Mutations in an antibody Fv against a DUF4186 domain-containing protein

The target is a DUF4186 domain-containing protein from Bacillota: MNLTIYNNVINKLQKSKFRSSFKLKQKDIDYINEKGMSMIKRHAVDFINQKLAPANPENDGKQTPMKNHPVFIAMHACACCCRTCLYKWHKIPMNKELTKDEKNYIYGLLIYWIILEYKKHL

The starting Fv, with heavy and light chains each numbered sequentially, is: VH: EVQLVESGAEVKKPGSSVKVSCKASGDTPNGFSMSWVRQAPGQGLEWMGGIIPLVGETNYAQKFQGRVTITADESTSTAYMELSSLRSEDTAVYYCARFPYNKSTNIELVLENFVWGQGTTVTVSS VL: QSALTQPASVSGSLGQSVTISCTGSSSDVGNLKFVSWYQQHPGKAPNLMIYDTNRASGVSNRFSGSKSGNTASLTISGLQAEDEADYYCSSKTSSNLWVFGGGTKLTVL

The two are predicted to dock like this:
């Protein structure tokens, strides 16, 4: 059910040269293997809450790194790296704290993208 | 040290199903499938299928497609293999084993975790 | 469907060397990804001996593995009586399946 929505969104994102340029590399796969998926999921929740959820995040969430963590890479690939991107690509309103449903949508999309990239390295 | 402990021997009638469990001791690193390999009396090793628990992917050998179901319970570090519609030619020892599925730069970790269970004897007879 | 090909049997005298080959015969297994070698004594589970070209923990340096193209080789030097066993190779296919060779019975004369 949710996978159909995520597949549609990912297909749309893949038409952008910038968004489609983000991929997991072998070092990211090694990190996921070391930490386990449960820890990656926990990191995703923490980063969403810290960098995206506030109504007015510091620097509009532009402090999200582009590398060095699978969740950060996923946030850029999925256009979930700042509130402006969330509005433009996902129609999530700016200037109000993210709702629980909005956080769950972002979380599910990021994790699904990470799993798709992980499978490319099997 | 990582160990795989399988459930006990089974005697089954044709047409029934068998479910073999495989419990891994302690924490086990990612990067390995949990696979089943069977060996009929006097025969070679035959890979049946496996599960990659990290991403929930299962793969089955074509010969067993439709009869085998492999699942994993991450909370108990236990995997299960169920073989249905049993026939006398399914009489075999069923091994679980951890097989690597991505490249790794840590060869020592791979060698310590590339292990086999003790085997479960399944006998199918009338 | 093509599988990994091993000789059915090999033999060698005590103290000599023997080599067992494992050849992939299709595009699905021709690159021999994650090649492994196992020793199996009667009534026992297989034991990992070699992964790619690396010996498993506790395996004697009399055992060595090599790979060239679509052929992997297991060499056992200084043959001992306890080396008499069945030897299997395995490889991962491009479809994330595993395949085994038919096995090689080693007889120590």
């Amino acid at each position: 059910m949710n996978l159909t929505i995520y597949n549609n969104v990912i297909n749309k994102l893949q038409k952008s040269k910038f968004r489609s340029s983000f991929k997991l590399k072998q070092k990211d796969i090694d990190y996921i293997n070391e930490k386990g998926m449960s820890m990656i999921k926990r990191h995703a929740v923490d980063f969403i809450n810290q960098k995206l959820a506030p109504a007015n995040p510091e620097n509009d969430g532009k402090q999200t790194p582009m590398k060095n963590h699978p969740v950060f890479i996923a946030m850029h690939a999925c256009a979930c790296c700042c509130r402006t991107c969330l509005y433009k690509w996902h129609k999530i309103p700016m200037n109000k704290e993210l709702t629980k449903d909005e956080k769950n949508y972002i979380y599910g999309l990021l994790i699904y993208w990470i799993i798709l990239e992980y499978k490319k390295h099997l | 040290e990582v160990q795989l402990v399988e459930s006990g021997a089974e005697v089954k009638k044709p047409g029934s199903s068998v479910k073999v469990s495989c419990k891994a001791s302690g924490d086990t690193p990612n990067g390995f499938s949990m696979s089943w390999v069977r060996q009929a009396p006097g025969q070679g090793l035959e890979w049946m299928g496996g599960i990659i628990p990290l991403v929930g992917e299962t793969n089955y050998a074509q010969k067993f497609q439709g009869r085998v179901t492999i699942t994993a319970d991450e909370s108990t570090s236990t995997a299960y293999m169920e073989l249905s519609s049993l026939r006398s030619e399914d009489t075999a020892v069923y091994y679980c084993a951890r097989f690597p599925y991505n490249k790794s730069t840590n060869i020592e970790l791979v060698l310590e975790n590339f292990v086999w269970g003790q085997g479960t004897t399944v006998t199918v007879s009338s | 469907q093509s599988a990994l090909t091993q000789p059915a049997s090999v033999s060698g005298s005590l103290g000599q060397s023997v080599t067992i080959s494992c050849t992939g015969s299709s595009s699905d297994v021709g690159n021999l990804k994650f090649v492994s070698w196992y020793q199996q004594h009667p009534g026992k589970a297989p034991n990992l001996m070699i992964y790619d070209t690396n010996r498993a923990s506790g395996v004697s340096n009399r055992f060595s593995g090599s790979k060239s193209g679509n052929t992997a080789s297991l060499t056992i030097s200084g043959l001992q009586a306890e080396d008499e066993a069945d030897y299997y190779c395995s490889s991962k296919t491009s479809s994330n399946l595993w395949v085994f060779g038919g096995g090689t019975k080693l007889t120590v004369l």

All structures and binding outcomes described here are computed predictions, not measurements.

The first step mutates heavy glutamate 57 to lysine in CDR-H2, where the glutamate grazes target Lys119 and Leu122. The mutation is predicted to diminish binding, so the starting design remains the running best. The variant cannot be placed reliably, but repulsion between the new lysine and target Lys119 is a plausible cause.

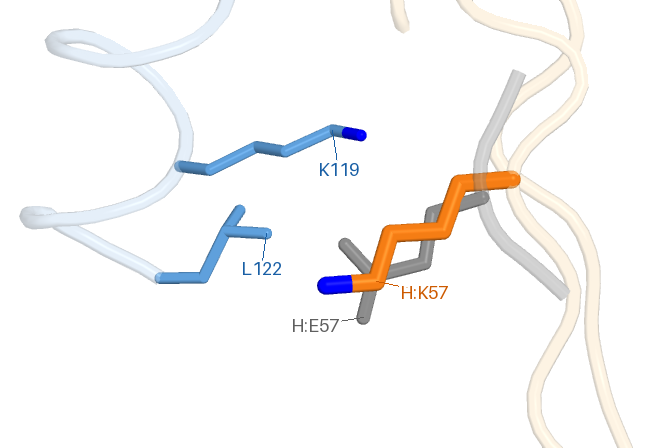
Heavy glutamate 57 (gray) to lysine (orange), laid onto the earlier design's pose, with target Lys119 and Leu122 (blue). Each close-up shows one of several predicted models, with close polar atoms joined by dashes; only those that persist from model to model count as bonds in the text.

Step two changes heavy tyrosine 101 to alanine in CDR-H3. The tyrosine hydrogen-bonds to target Tyr118 and rests against both it and Leu122. This variant is far superior by the score and becomes the running best. Alanine only brushes target His121 and Leu122, so contacts do not explain the gain; the large ring may have hindered the seating of neighboring residues.

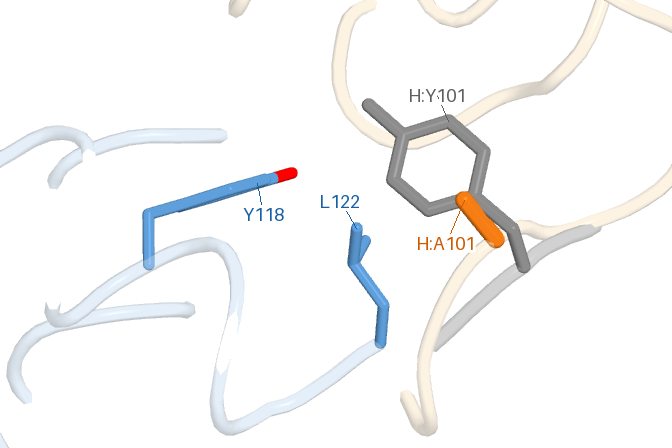
Heavy tyrosine 101 to alanine, with target Tyr118 and Leu122.

Step three pairs light lysine 92 to asparagine with light asparagine 96 to leucine, both in CDR-L3. Light Lys92 skims target Leu122, while light Asn96 lies against it. The pair is inferior by the score and is dropped. Neither new residue keeps a stable contact, and heavy Thr105 loses its hydrogen bond to target Asp30. Either mutation could be responsible.

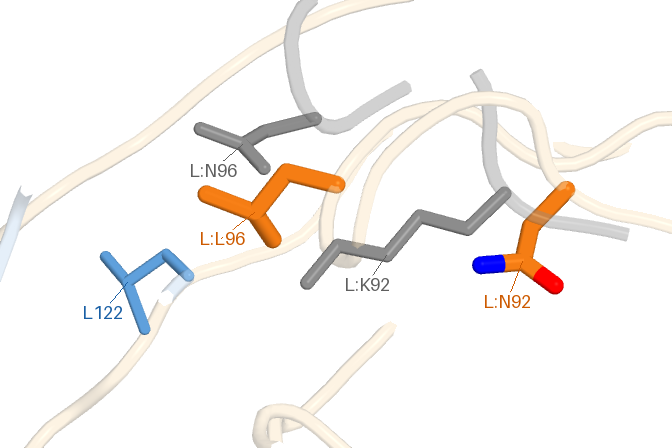
Light lysine 92 to asparagine and asparagine 96 to leucine, with target Leu122.

Step four combines heavy valine 55 to glutamate in CDR-H2 with heavy serine 104 to arginine in CDR-H3. The valine sits against target Ile115, Tyr118 and Lys119, and the serine just reaches target Asp30. Together they are predicted to diminish binding sharply. Heavy Glu55 forms a salt bridge with target Lys41 but retains only Ile115 of its former partners. Heavy Arg104 gains a backbone hydrogen bond to target Gln26, heavy Lys103 trades that partner for target His121, and contacts with target Gly36 and Asp30 disappear. A charge may suit the nonpolar patch poorly, although the mutations are not separated.

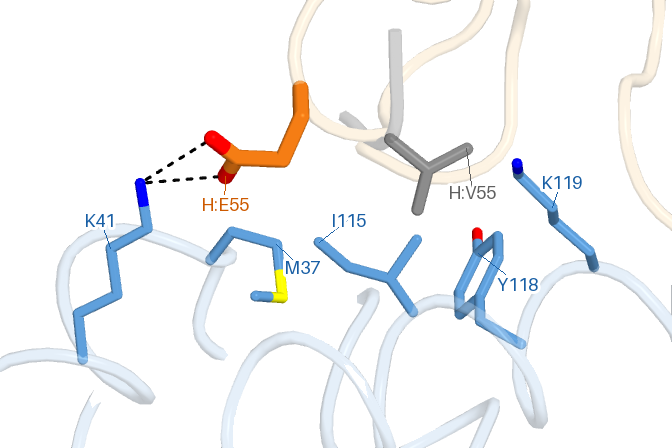
Heavy valine 55 to glutamate, with target Lys41, Ile115, Tyr118 and Lys119.

In step five, heavy alanine 101 to tryptophan accompanies light lysine 92 to isoleucine. Both old residues lightly touch target Leu122, and the alanine also grazes His121. By the score, the result is far inferior. No dependable pose emerges. Bulk at heavy position 101 would fit step two as an explanation, but the light mutation may also contribute.

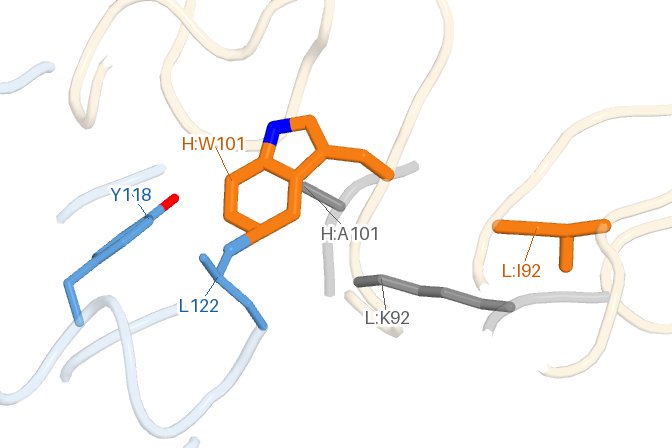
Heavy alanine 101 to tryptophan and light lysine 92 to isoleucine, with target Tyr118 and Leu122.

Step six changes heavy glycine 31 to aspartate in CDR-H1 and heavy lysine 103 to glycine in CDR-H3. The original glycine brushes target Asn33 and Tyr118, and the lysine's backbone hydrogen-bonds to target Gln26. The combination is predicted to diminish binding greatly. Its pose is uncertain, so crowding at position 31 and a looser CDR-H3 remain conjectures.

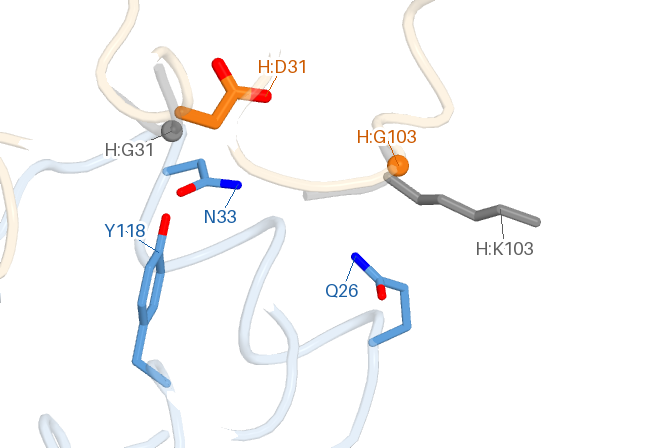
Heavy glycine 31 to aspartate and lysine 103 to glycine, with target Gln26, Asn33 and Tyr118.

Step seven mutates heavy asparagine 102 to isoleucine, replacing a CDR-H3 amide that hydrogen-bonds to target Asn33 and Tyr118. The variant is inferior by the score. Isoleucine contacts target Ile29, Tyr118, His121 and Leu122, while heavy Leu54 leaves target Gly36. Nonpolar contact apparently cannot replace hydrogen bonds that bridge two target helices.

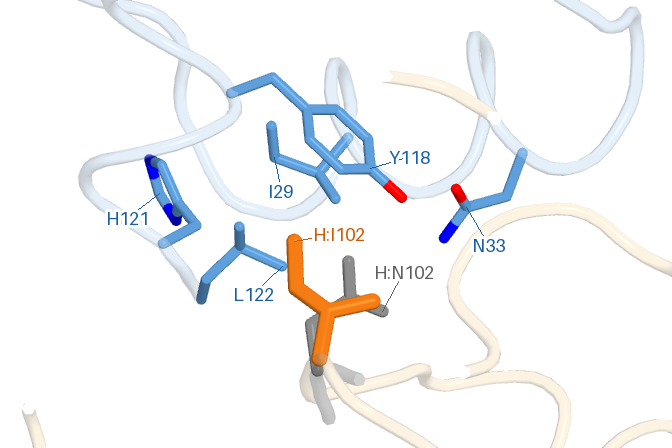
Heavy asparagine 102 to isoleucine, with target Ile29, Asn33, Tyr118, His121 and Leu122.

Step eight changes heavy valine 55 to isoleucine, at the patch formed by target Ile115, Tyr118 and Lys119. This mutation is predicted to boost binding and joins heavy Ala101 in the running best. The partners are unchanged, so the extra carbon probably fills the same space more snugly while preserving valine's branched, nonpolar character.

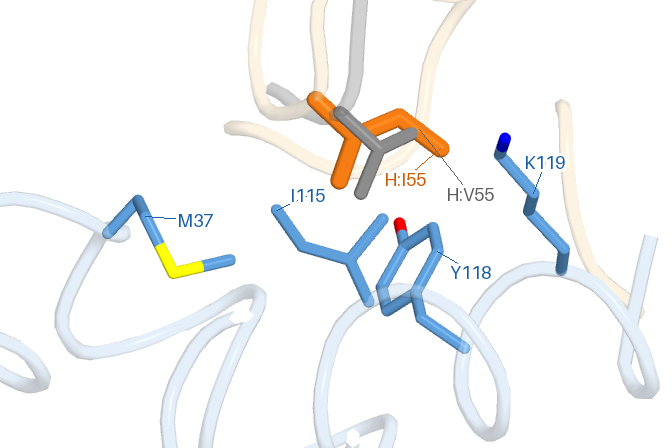
Heavy valine 55 to isoleucine, with target Met37, Ile115, Tyr118 and Lys119.

Step nine converts light asparagine 96 to glycine, removing a side chain that leans on target Leu122. By the score it is inferior to the running best. Glycine makes no lasting contact, suggesting that this small light-chain foothold is useful.

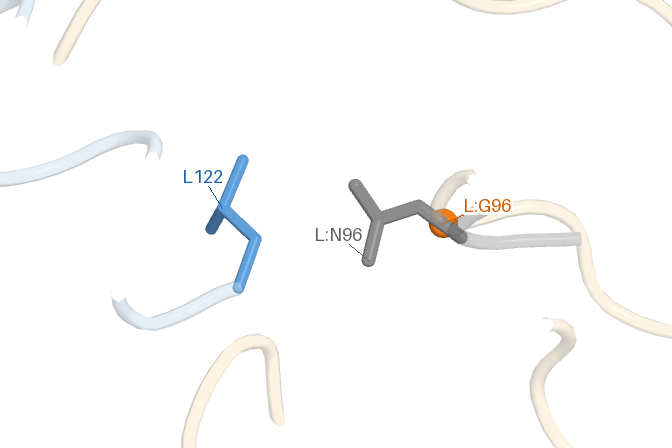
Light asparagine 96 to glycine, with target Leu122.

Step ten couples heavy leucine 54 to isoleucine with light asparagine 96 to glycine. The CDR-H2 leucine lies against target Gly36, Met37 and Tyr118, and the asparagine against target Leu122. The pair is predicted to diminish binding. Heavy Ile54 keeps the leucine's partners and adds target Ile32, but light Gly96 again loses contact. Because the glycine is unfavorable alone, the isoleucine's own effect is unresolved.

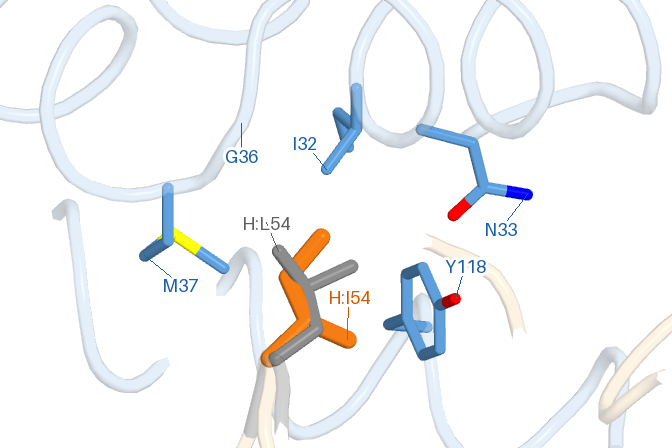
Heavy leucine 54 to isoleucine, with target Ile32, Gly36, Met37 and Tyr118.

Step eleven mutates only heavy leucine 54 to valine, shortening the side chain that spans target Gly36, Met37 and Tyr118. This variant is inferior by the score. Valine retains just Tyr118, and heavy Thr105 loses its bond to target Asp30. The position seems to need enough length to reach across the patch.

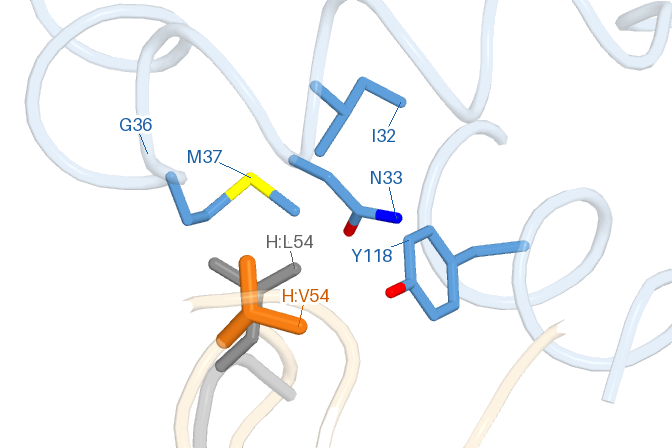
Heavy leucine 54 to valine, with target Gly36, Met37 and Tyr118.

Step twelve changes heavy asparagine 30 to serine in CDR-H1. The asparagine rests on target Asn33 and hydrogen-bonds to its backbone. The mutation is predicted to diminish binding. Serine still touches Asn33 but bonds backbone to backbone, and heavy Leu54 gains contact with target Ile32. Neither appears to compensate for the lost side-chain bond.

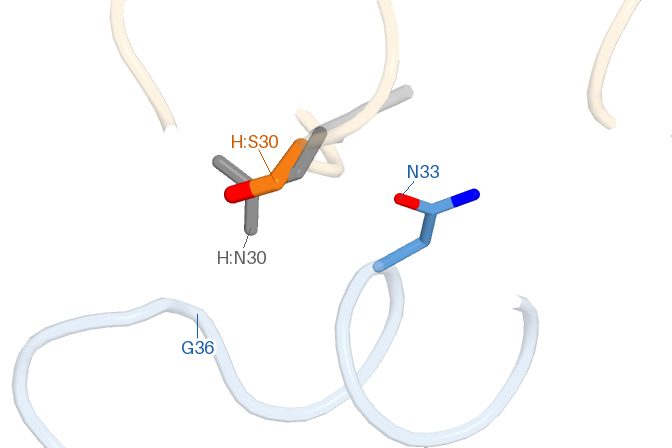
Heavy asparagine 30 to serine, with target Asn33 and Gly36.

Step thirteen takes heavy asparagine 102 to phenylalanine, exchanging the amide bonded to target Asn33 and Tyr118 for a ring. By the score, the exchange is inferior. The ring contacts target Ile29, Tyr118, His121 and Leu122; heavy Ser104 gains a hydrogen bond to target Gln26, while heavy Thr105 loses its bond to target Asp30. As with isoleucine, the missing polar bridge is the likely cost.

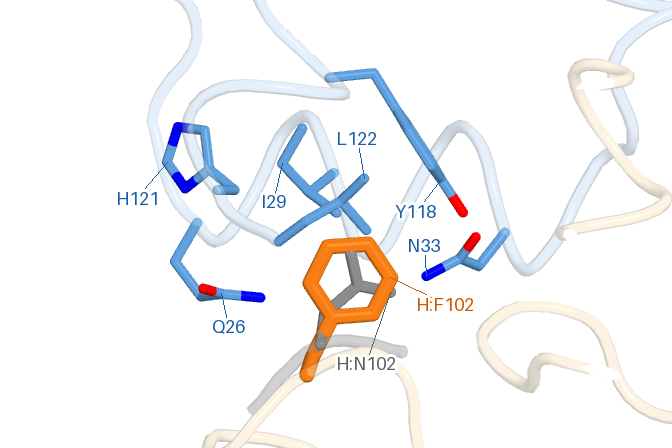
Heavy asparagine 102 to phenylalanine, with target Ile29, Asn33, Tyr118, His121 and Leu122.

Step fourteen mutates light lysine 92 to proline, where the lysine has only glancing contact with target Leu122. It is predicted to diminish binding substantially. Proline has no persistent target contact, although light Lys33 gains a hydrogen bond to the backbone of target Leu122. Contacts hardly account for so large a loss; proline may distort CDR-L3.

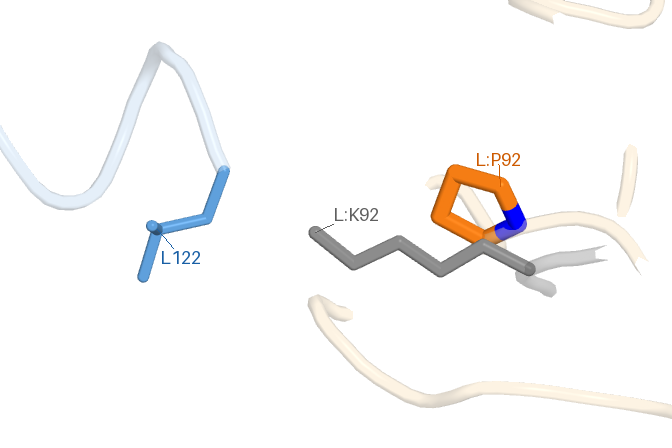
Light lysine 92 to proline, with target Leu122.

Step fifteen changes heavy glycine 31 to isoleucine, at a position that skims target Asn33 and Tyr118. The variant is far inferior by the score. Isoleucine presses against Asn33, and the bond from heavy Thr105 to target Asp30 is lost. A branched side chain may crowd this close approach or disfavor a loop shape that glycine allows.

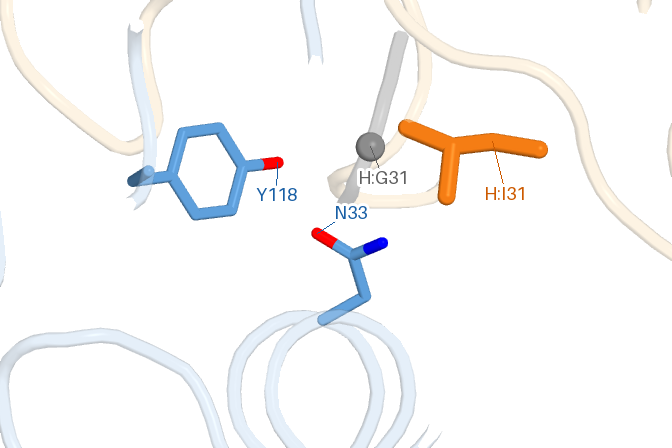
Heavy glycine 31 to isoleucine, with target Asn33 and Tyr118.

Step sixteen combines heavy proline 29 to tyrosine in CDR-H1 with heavy lysine 103 to threonine. The proline has no consistent target contact, while the lysine's backbone bonds to target Gln26. The pair is predicted to boost binding, and both mutations enter the running best. Heavy Tyr29 hydrogen-bonds to target Asn33 and lies against Asn33 and Glu34. Heavy Thr103 holds target Gln26 through both backbone and side chain. Nearby, heavy Asn30 adds a backbone bond to target Asn33 and contact with Gly36, and heavy Leu54 reaches target Ile32, though heavy Glu57 loses its packing against target Lys119. The richer hydrogen bonding probably helps, but neither mutation can be credited alone.

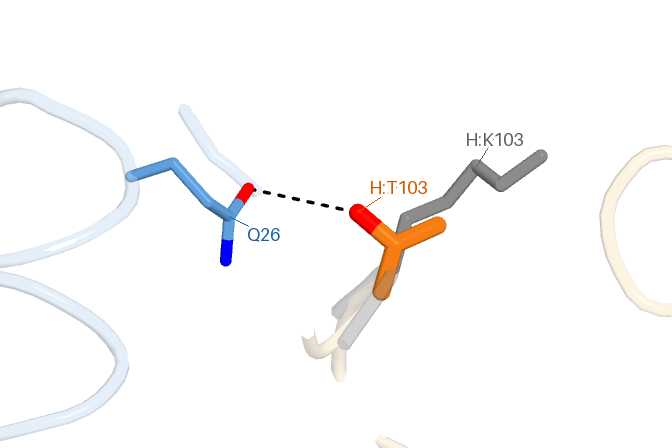
Heavy lysine 103 to threonine, with target Gln26.

The best design overall carries heavy Tyr29, Ile55, Ala101 and Thr103. It is far superior to the start by the score, and its interface is predicted with confidence. Its sequence is: VH: EVQLVESGAEVKKPGSSVKVSCKASGDTYNGFSMSWVRQAPGQGLEWMGGIIPLIGETNYAQKFQGRVTITADESTSTAYMELSSLRSEDTAVYYCARFPANTSTNIELVLENFVWGQGTTVTVSS VL: QSALTQPASVSGSLGQSVTISCTGSSSDVGNLKFVSWYQQHPGKAPNLMIYDTNRASGVSNRFSGSKSGNTASLTISGLQAEDEADYYCSSKTSSNLWVFGGGTKLTVL

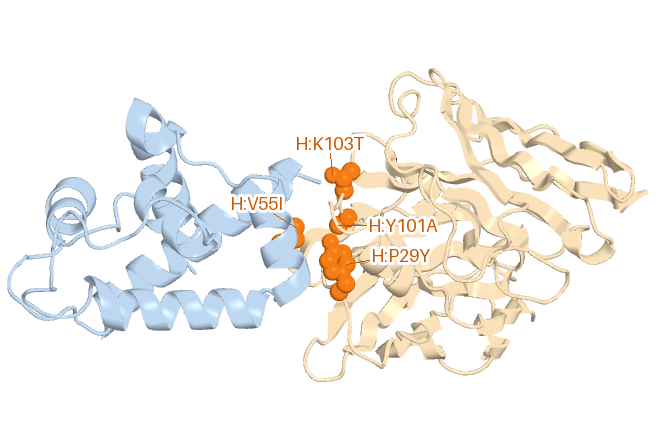
The final complex, with the target pale blue, the binder pale orange and side chains differing from the start as orange spheres.

The predictions favor an interface carried mainly by the heavy chain. In CDR-H2, they favor sizable aliphatic side chains: heavy Leu54 across target Ile32, Gly36, Met37 and Tyr118, and heavy Ile55 against target Ile115, Tyr118 and Lys119. Acidic heavy Glu57 forms a salt bridge with target Lys119, while heavy Ile52 and light Asn96 flank target Leu122.

Along the target helix from Gln26 to Glu34, the predictions favor hydrogen-bonding groups. Heavy Asn30 engages target Asn33, heavy Asn102 bridges target Asn33 and Tyr118, and heavy Thr105 meets target Asp30. Heavy Tyr29 and Thr103 are favored as a pair.

Heavy positions 31 and 101 fare best when small. The predictions disfavor hydrophobic replacements for heavy Asn102, shorter side chains at heavy positions 30 and 54, lysine at heavy 57, proline at light 92, glycine at light 96 and, less certainly, charge at heavy 55.